# Reading a Nanobody Interface, Replacement by Replacement: A FeoA-like Domain as Target

The target is the Ferrous iron transporter FeoA-like domain-containing protein from the Terrabacteria group, and the binder is a nanobody. The site poses a mixed chemical problem. Greasy target residues (I24, L36, P42, F88) lie among acids (E22, D32) and bases (R23, R78). A binder has to cover the greasy parts while placing each charge beside a partner, not a rival.

Structures and outcomes alike are computed: each verdict is a prediction drawn from a modelled interface, not a measurement.

Target sequence: MMRLEEPVDLLDGQPGTSYVIERIVTSDTAMDSFLLRLGAYPGERITLVSKKRRACIVVVKNPRYSLGANLARAVFVRPCRWLAEPGFP

Starting nanobody: QVQLVESGGGLVQAGDSLTLSCAASGRTSILKTMGWFRQHPGKEREFVASILRIVGITYYADSVKGRFTISRDDVKNMVYLQMNSLKPEDTAVYYCAAIKALVAGIRPEEYAYWGQGTQVTVSS

Predicted complex (target, then binder):
Amino acid sequence: MMRLEEPVDLLDGQPGTSYVIERIVTSDTAMDSFLLRLGAYPGERITLVSKKRRACIVVVKNPRYSLGANLARAVFVRPCRWLAEPGFP
Amino acid sequence: QVQLVESGGGLVQAGDSLTLSCAASGRTSILKTMGWFRQHPGKEREFVASILRIVGITYYADSVKGRFTISRDDVKNMVYLQMNSLKPEDTAVYYCAAIKALVAGIRPEEYAYWGQGTQVTVSS
């Protein structure tokens, strides 16, 4: 990335949009483990279906999940665009 | 307060295998992504492989995919890079590095902790 365009956290995302998970930054390993067990890894697609005041409905792989605000804020995403540099997986 | 020390580098022939080790010490519980980079003479560091803590999901540069394997031993606080089918173009200084977040870790600027490096030389 050439400009300092910070990935947004999922809570600030737009409903109906698919994203790629850039990084996960939590305050504890239990939150890390929960997200990883859902299959929410860096590089994976996550679709923000809808937002509620205190939660987001998302799709990761196939199932729908409800993520509370603290978890949604921990997931940093970027739009599904092809910004890959040569050699990226 | 984290230290990373690489070992296992050396001189080998094309087609040989070699295993690099990275020992982490200090406050290692904060490290969530570990990676290997390499630097060819006169070039910038380039991504080789990375591994996530907890579930062990791995990421590889295209140039090493299928030949190199990154792995970890959480009990010993070790990360390994198994390098098979080595080629002269794999000649480089190899660096172990770590990040406090879960991320693919393909960019060197994402890494807060770095080892001193170990030389790998592959002769034809």
């Amino acid at each position: 990335m050439m400009r300092l365009e910070e990935p947004v956290d999922l809570l600030d995302g737009q409903p109906g949009t698919s994203y790629v998970i850039e990084r996960i930054v939590t305050s504890d390993t239990a939150m890390d483990s929960f997200l990883l067990r859902l299959g929410a890894y860096p590089g994976e697609r996550i679709t923000l279906v809808s937002k509620k005041r205190r939660a987001c409905i998302v799709v990761v792989k196939n199932p729908r999940y409800s993520l509370g605000a603290n978890l949604a804020r921990a997931v940093f995403v970027r739009p599904c665009r092809w910004l890959a540099e040569p050699g990226f997986p | 307060q984290v230290q990373l020390v690489e070992s296992g580098g050396g001189l080998v022939q094309a087609g040989d295998s070699l295993t690099l080790s990275c020992a982490a010490s200090g406050r290692t519980s904060i490290l969530k992504t570990m990676g290997w980079f390499r630097q060819h003479p006169g070039k910038e560091r380039e991504f080789v492989a990375s591994i996530l803590r907890i579930v062990g999901i791995t990421y590889y540069a295209d140039s090493v995919k299928g030949r190199f394997t990154i792995s970890r031993d959480d009990v010993k606080n070790m990360v390994y890079l198994q390098m098979n089918s080595l080629k002269p173009e794999d000649t480089a200084v190899y660096y172990c590095a770590a990040i406090k977040a879960l991320v693919a870790g393909i960019r060197p600027e994402e890494y807060a902790y770095w080892g001193q490096g170990t030389q790998v030389t592959v002769s034809s």

Residues are numbered sequentially along each chain, not by an antibody scheme. In the starting model, K32 in CDR1 pairs with the target's D32. From CDR2, L52 and Y59 meet P42, I54 and V55 cover L36, and I57 touches Y41. From CDR3, L102 reaches I24, D32 and L36, V103 lies against R23, and R107 against F88, while E110 sits near the target's E22, acid facing acid.

This design is the first incumbent. Each trial is compared with the incumbent of the moment, and its replacements are kept only if the prediction improves.

## Trial 1: K32Y and I106L

If K32Y and I106L go in together, does the binder hold onto the target any differently?

Prediction: Yes, it loses hold, by a large margin, and the incumbent stays. K32 in CDR1 forms a salt bridge with the target's D32; I106 in CDR3 only grazes P89. The variant's model is too uncertain to show what replaces these contacts. A likely reason is charge: tyrosine is neutral and cannot restore the salt bridge. I106L is the milder change, but the trial doesn't separate the two.

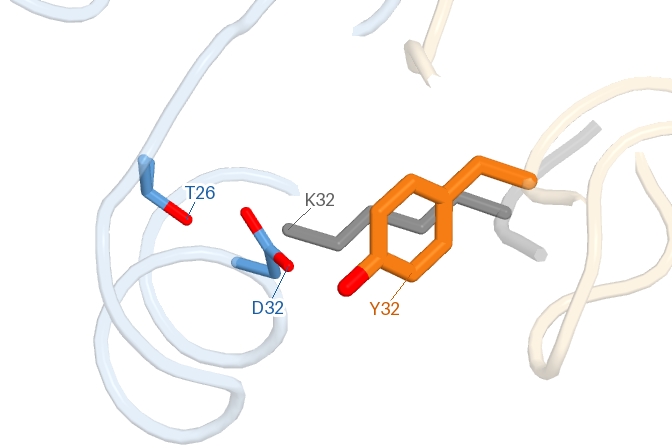
Close-up of K32Y, with the old side chain gray, the new one orange, and target residues T26 and D32 blue. The close-ups each come from a single predicted structure, whose polar contacts are dashed; some don't hold up in repeat predictions, and the text doesn't count them.

## Trial 2: I54L and I106M

How does the variant with I54L and I106M stack up against the incumbent on binding?

Prediction: Roughly level, so neither replacement is carried forward. In CDR2, I54 rests on the target's L36; leucine keeps that contact and adds T29. In CDR3, methionine turns I106's glancing touch on P89 into a fuller one. All these side chains are greasy and similar in size, which may be why the extra contacts change so little.

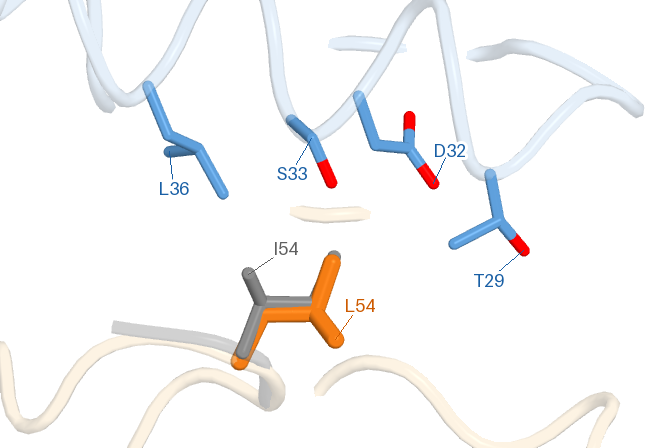
Close-up of I54L, with target residues T29, D32, S33 and L36.

## Trial 3: K32T, L102E and E110L

Say whether K32T, L102E and E110L together raise binding.

Prediction: They don't; they lower it greatly, and the incumbent stays. K32 pairs with the target's D32. In CDR3, L102 shares a backbone hydrogen bond with I24 and covers I24, D32 and L36, while E110 sits near E22. No reliable new arrangement emerges. The likely trouble is charge: threonine gives up the positive partner for D32, and L102E puts an acid where a greasy residue met that same D32. E110L does remove an acid from beside E22, but its own effect is hidden here.

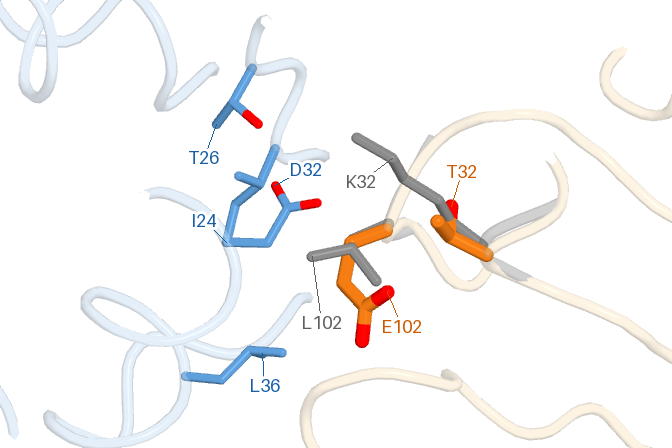
Close-up of L102E and K32T, the variant laid onto the earlier design's pose, with target residues I24, T26, D32 and L36.

## Trial 4: R53I and R107N

If R53I and R107N go in, does the binder hold onto the target any differently?

Prediction: Yes, it loses hold, and the incumbent stays. R53 in CDR2 just brushes the target's L36, while R107 in CDR3 lies along F88. The variant's contacts can't be read with confidence. Asparagine is shorter than arginine and uncharged, so it may cover F88 less well. That is an inference, and R53I could contribute too.

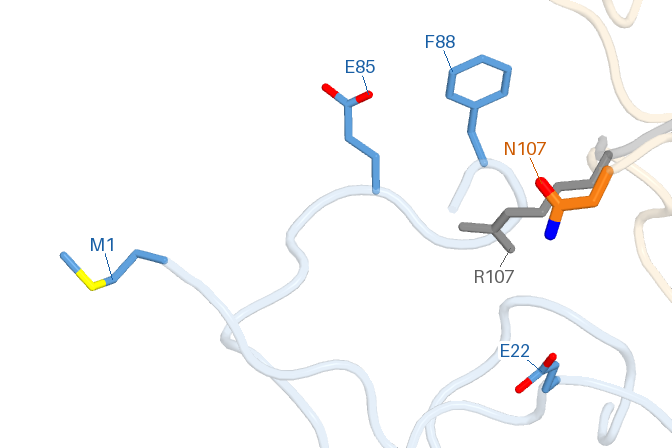
Close-up of R107N, with target residues M1, E22, E85 and F88.

## Trial 5: V55L and A101L

How does the variant with V55L and A101L stack up against the incumbent?

Prediction: Roughly level, so the incumbent stays. In CDR2, V55 covers the target's L36, and the longer leucine also reaches R37. In CDR3, A101 grazes I24 and V25, and leucine settles on V25. Elsewhere L52 gains L36 and I54 gains S33, but K32 loses its packing against D32 and L102 loses L36. Gains and losses may simply offset one another.

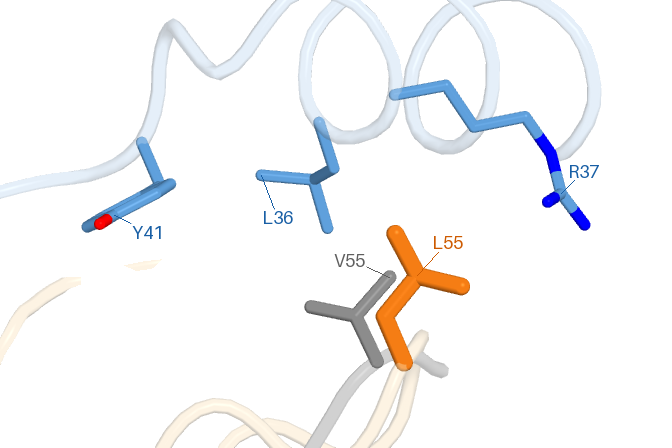
Close-up of V55L, with target residues L36, R37 and Y41.

## Trial 6: A104R and E110L

Say whether A104R and E110L together raise binding.

Prediction: They do, and both are carried forward in a new incumbent. In CDR3, A104 only skims the target's E22 and P42. Arginine lies against P42, G43 and F88, and its side chain hydrogen-bonds to the backbone of P89. E110 sits near E22, and leucine swaps that acid for a greasy contact with P89. R107 also gains G87. The longer reach of R104 and the loss of an acid beside an acid both fit the gain, but they come together and can't be ranked.

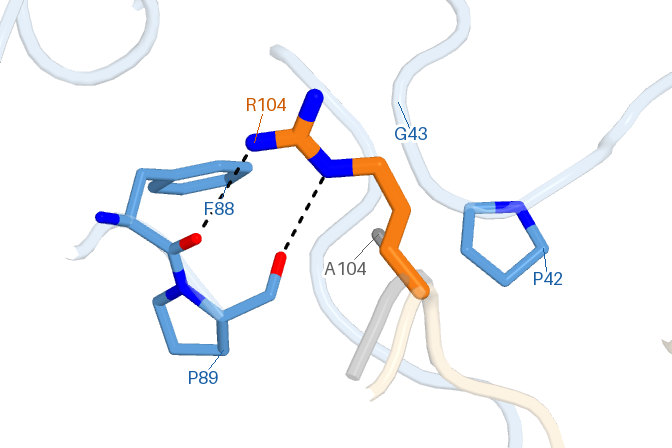
Close-up of A104R, with target residues P42, G43, F88 and P89.

## Trial 7: I99V and K100P

If I99V and K100P go in, does the binder hold onto the target any differently?

Prediction: Yes, it loses hold, and the incumbent stays. Neither CDR3 position has a lasting target contact before or after. The visible losses are at neighbors: R107 leaves the target's G87 and L110 leaves P89. Proline is more rigid than lysine and may disturb the loop, though the contacts alone don't prove it.

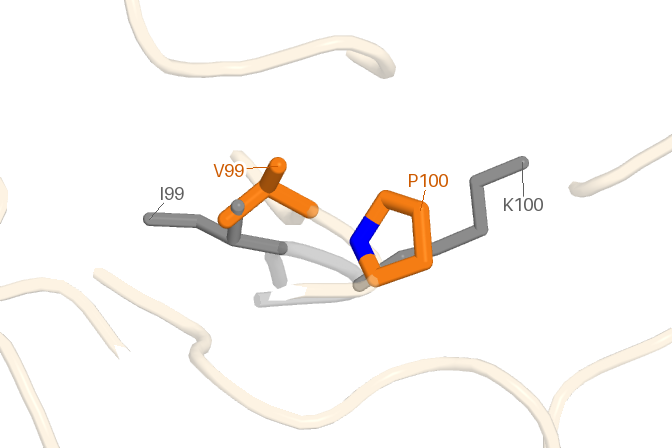
Close-up of I99V and K100P, with no target residue close enough to be drawn.

## Trial 8: Y59Q and A101D

How does the variant with Y59Q and A101D stack up against the incumbent?

Prediction: Far behind it, so the incumbent stays. Y59 in CDR2 hydrogen-bonds through its side chain to the backbone of the target's P42, while A101 in CDR3 skims I24 and V25. The new contacts can't be modelled with confidence. One plausible reason is polarity: aspartate brings a charge to greasy neighbors. Glutamine also lacks tyrosine's aromatic ring, so the blame stays shared.

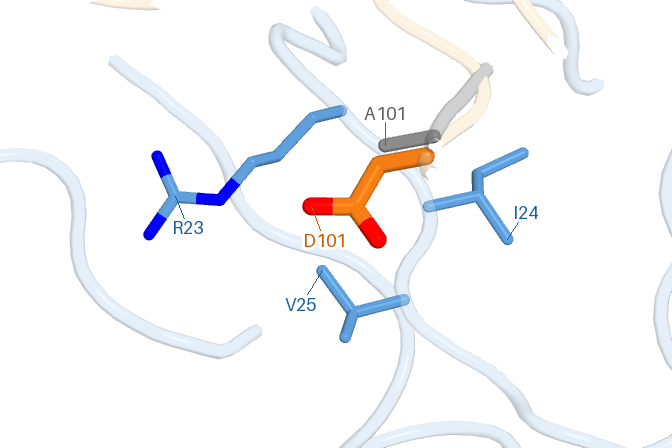
Close-up of A101D, with target residues R23, I24 and V25.

## Trial 9: Y59D and R107N

Say whether Y59D and R107N together raise binding.

Prediction: They don't; they lower it greatly, and the incumbent stays. Y59 gives up its hydrogen bond to the backbone of the target's P42, and R107 gives up G87 and P89. Neither new side chain finds a steady contact. The damage spreads: K32 loses its hydrogen bond to T26 and its packing on D32, and I54 also leaves D32. Both replacements are smaller than what they replace, which fits the lost reach, but their shares can't be separated.

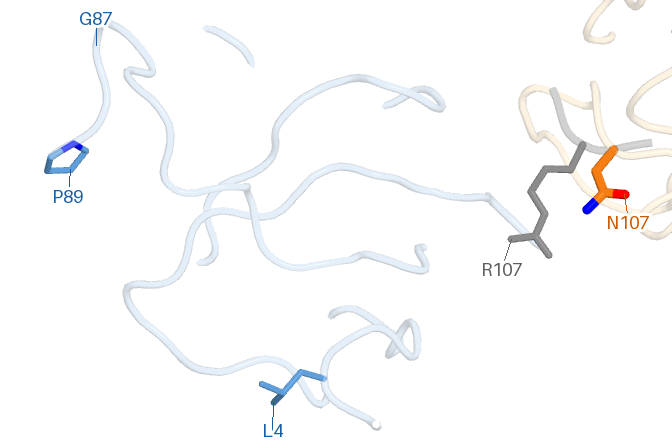
Close-up of R107N, with target residues L4, G87 and P89.

## Trial 10: L102W and I106Y

If L102W and I106Y go in, does the binder hold onto the target any differently?

Prediction: Yes, it loses hold, and the incumbent stays. Yet W102 keeps everything L102 has, namely the backbone hydrogen bond with the target's I24 and the contacts with I24, D32 and L36, and adds P42 and a hydrogen bond to D32. Y106 also sits more fully on P89. The cost appears elsewhere: K32 loses T26 and D32, and L52 loses P42. Two bulky aromatic rings may crowd these neighbors.

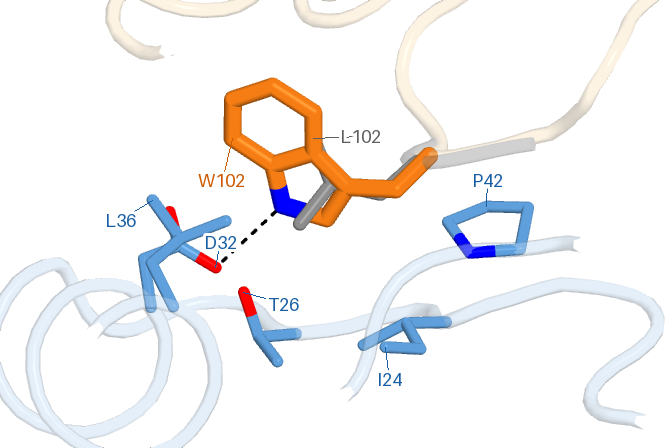
Close-up of L102W, with target residues I24, T26, D32, L36 and P42.

## Trial 11: I54L and Y59P

How does the variant with I54L and Y59P stack up against the incumbent?

Prediction: Behind it, so the incumbent stays. L54 keeps the target's L36 and gains T29, but leaves D32 and S33. P59 has no steady contact, whereas Y59 hydrogen-bonds to the backbone of P42. K32 again loses T26 and D32, R104 trades F88 for P89, and R107 ends up near R78, which shares its charge. Proline lacks tyrosine's hydroxyl and ring, a likely part of the loss. I54L looks neutral in its earlier pairing, though in a different background.

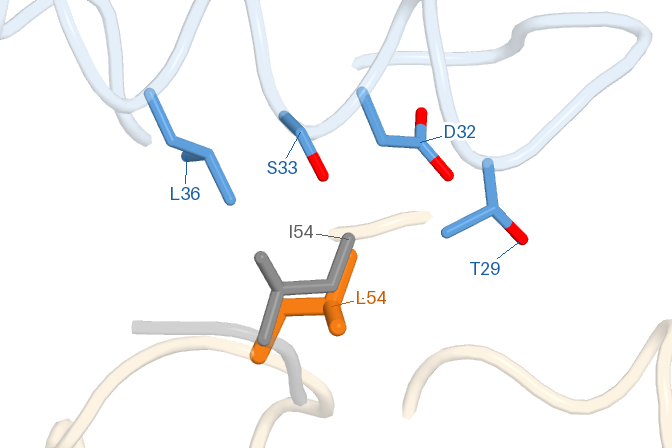
Close-up of I54L, with target residues T29, D32, S33 and L36.

## Trial 12: V103A and R104Y

Say whether V103A and R104Y together raise binding.

Prediction: They don't; binding is flat, and the incumbent stays. A103 keeps the target's R23 but drops P89. Y104 keeps P42, G43 and F88, adds E22, and exchanges the arginine side chain's bond to P89 for a backbone hydrogen bond with E22. The whole pose shifts: R107 gains a salt bridge with E85 but nears R78, while K32 loses D32 and I54 loses D32 and L36. A large aromatic side chain can evidently cover much of the same surface in the model, which may help keep the balance.

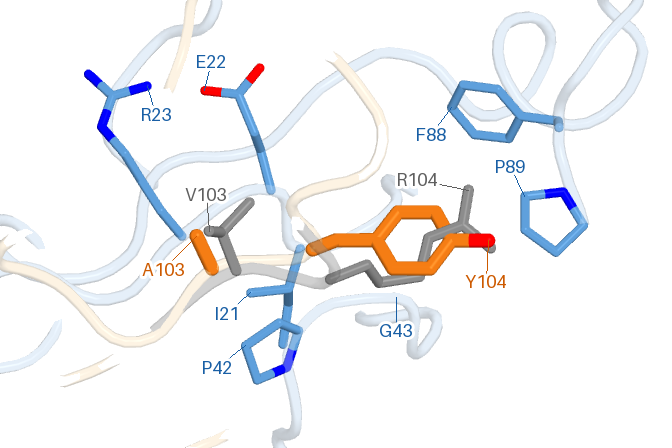
Close-up of R104Y and V103A, with target residues I21, E22, R23, P42, G43, F88 and P89.

## Trial 13: L52I and I57S

If L52I and I57S go in, does the binder hold onto the target any differently?

Prediction: Yes, it holds on better, and both are carried forward in a new incumbent. In CDR2, I52 stays on the target's P42 as L52 did, while S57 only grazes Y41, where I57 had a fuller contact. Other contacts weaken: Y59 loses its hydrogen bond to P42, R104 loses F88 and its bond to P89, and R107 comes near R78. The contacts don't explain this gain.

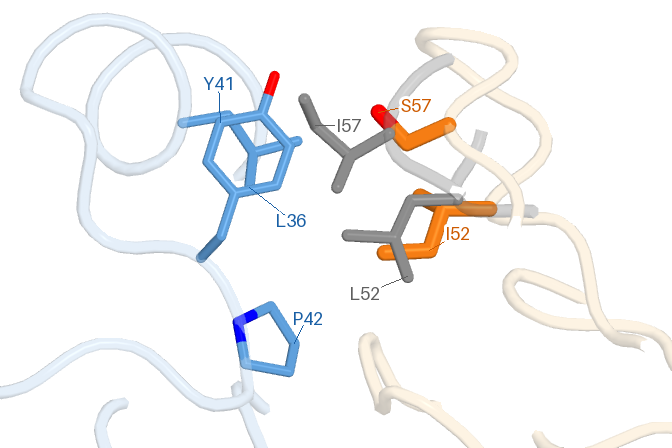
Close-up of L52I and I57S, with target residues L36, Y41 and P42.

## Trial 14: R107I and L110N

How does the variant with R107I and L110N stack up against the incumbent?

Prediction: Behind it, so the incumbent stays. R107 lies on the target's F88 with R78 nearby; I107 escapes that like charge but finds no steady contact at all. L110 has no lasting contact in this incumbent, and N110 merely grazes E22. Isoleucine is shorter than arginine, so lost reach to F88 is a fair inference, with L110N as a possible accomplice.

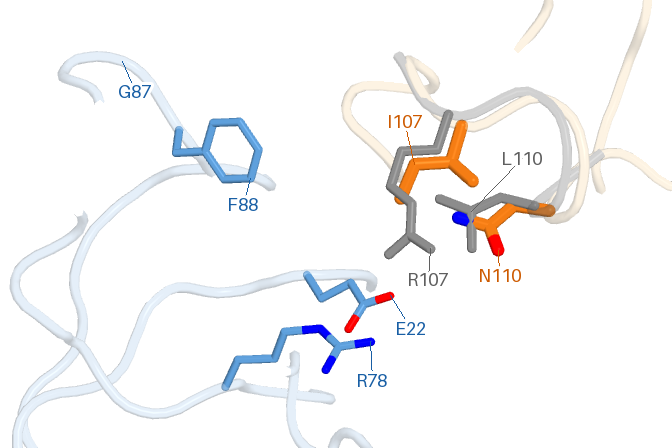
Close-up of R107I and L110N, with target residues E22, R78, G87 and F88.

## Trial 15: I99A and L102I

Say whether I99A and L102I together raise binding.

Prediction: They don't; binding is flat, and the incumbent stays. Position 99 has no steady contact either way. I102 keeps the backbone hydrogen bond with the target's I24 and the contacts with D32 and L36, trading side-chain packing on I24 for P42. Nearby, I52 moves from P42 to Y41 and A101 gains R23. Leucine and isoleucine are equally greasy and alike in size, which fits the even result.

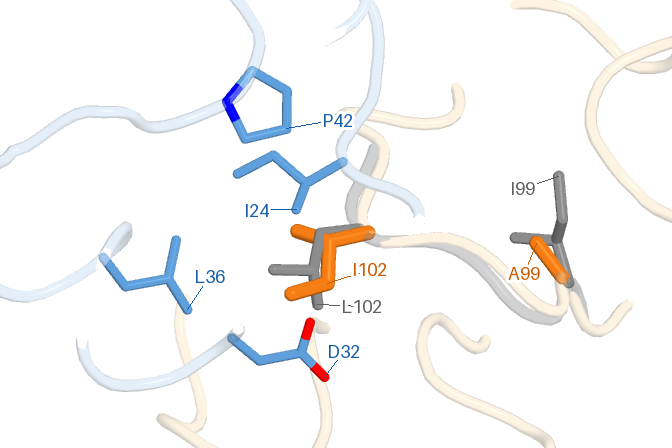
Close-up of L102I and I99A, with target residues I24, D32, L36 and P42.

## Trial 16: Y59F and R104T

If Y59F and R104T go in, does the binder hold onto the target any differently?

Prediction: Yes, it loses hold, by a large margin, and the incumbent stays. Y59 only skims the target's Y41 and P42 here, and F59 has no steady contact. R104 covers P42 and G43, while T104 keeps only P42. I106 gains F88, evidently not enough to compensate. Threonine is much smaller than arginine and uncharged, a likely contributor, but phenylalanine also lacks tyrosine's hydroxyl, and the trial can't divide the loss.

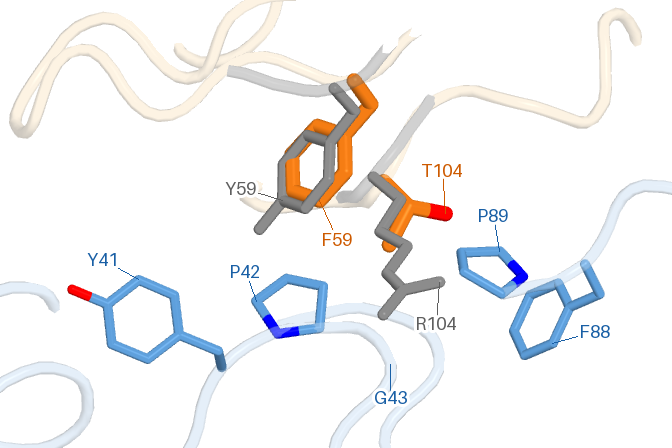
Close-up of R104T and Y59F, with target residues Y41, P42, G43, F88 and P89.

## Trial 17: I99V, I106M and A112D

How does the variant with I99V, I106M and A112D stack up against the incumbent?

Prediction: Ahead of it, and all three are carried forward in a new incumbent. All three positions lie in CDR3. M106 rests on the target's G87 just as I106 does, while positions 99 and 112 have no steady contact before or after. Nothing in the contacts accounts for the gain, and no single replacement can claim it.

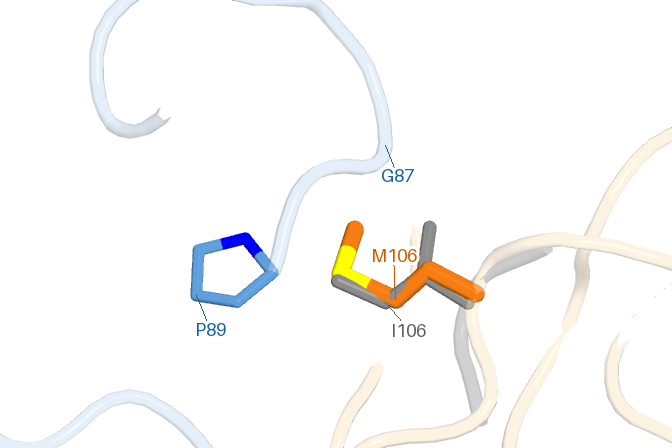
Close-up of I106M, with target residues G87 and P89.

## Trial 18: I54V, A101V and E109P

Say whether I54V, A101V and E109P together raise binding.

Prediction: They don't; they lower it greatly, and the incumbent stays. I54 covers the target's D32 and L36, but the smaller V54 touches only T29. V101 settles on V25, which A101 merely grazes, and position 109 has no steady contact either way. Y59 and R104 gain hydrogen bonds to the backbones of P42 and P89, but M106 leaves G87 and R107 loses its salt bridge with E22. Lost greasy cover on L36 and a lost charge pair both fit the drop, though its source among the three replacements stays open.

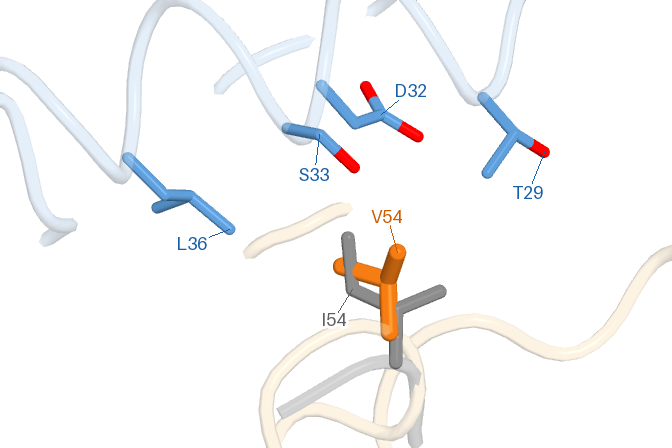
Close-up of I54V, with target residues T29, D32, S33 and L36.

## The Final Design

The overall best is the incumbent from Trial 17. It carries L52I, I57S, I99V, A104R, I106M, E110L and A112D, and it is predicted to bind far better than the starting design. Its modelled interface is confident, but whether it binds in reality is unknown.

Final nanobody: QVQLVESGGGLVQAGDSLTLSCAASGRTSILKTMGWFRQHPGKEREFVASIIRIVGSTYYADSVKGRFTISRDDVKNMVYLQMNSLKPEDTAVYYCAAVKALVRGMRPELYDYWGQGTQVTVSS

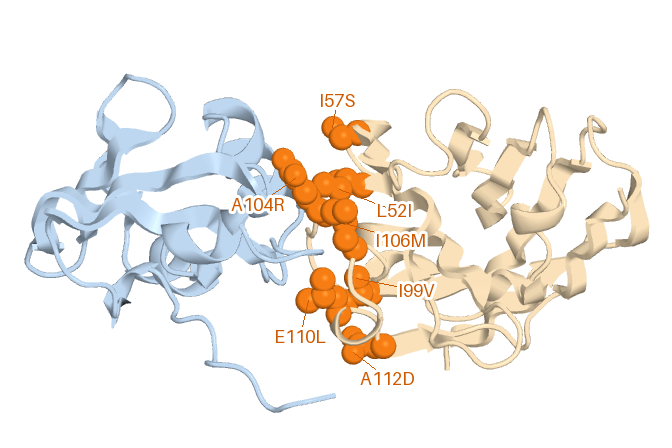
The whole final complex, target pale blue and binder pale orange, with the side chains that differ from the start as orange spheres.

## What This Target Wants from a Binder

The predictions favor a positive side chain at position 32. In the final model K32 pairs with the target's D32 and hydrogen-bonds to T26. Both neutral replacements there, tyrosine and threonine, come with large predicted losses, though always in company.

They favor greasy, mid-sized side chains at 54, 55 and 102, facing L36 and its surroundings. At 102, isoleucine looks as good as leucine; tryptophan and glutamate appear only in weaker designs. At 54, leucine is level in one pairing, while valine appears in a much weaker one. At 55, leucine looks level with valine. Position 52 suits isoleucine against P42, but the gain it shares with I57S remains unexplained.

Long side chains are favored at 104 and 107. R104 covers P42 and G43, and tyrosine seems a workable substitute, whereas threonine appears in a much weaker design. R107 reaches G87 and F88 and pairs with E22 despite R78 nearby; asparagine and isoleucine there accompany losses every time. Tyrosine at 59 is also worth keeping: glutamine, aspartate, proline and phenylalanine all appear in weaker designs, even though its own contacts come and go.

What to avoid, on these predictions, is an acid facing D32 or E22, a charge beside I24 and V25, and short side chains where arginine does the reaching. Proline at 100 or 109 is a risk, not a proven fault. Since most replacements were tried in groups, the most useful next test for any of these lessons is one replacement at a time.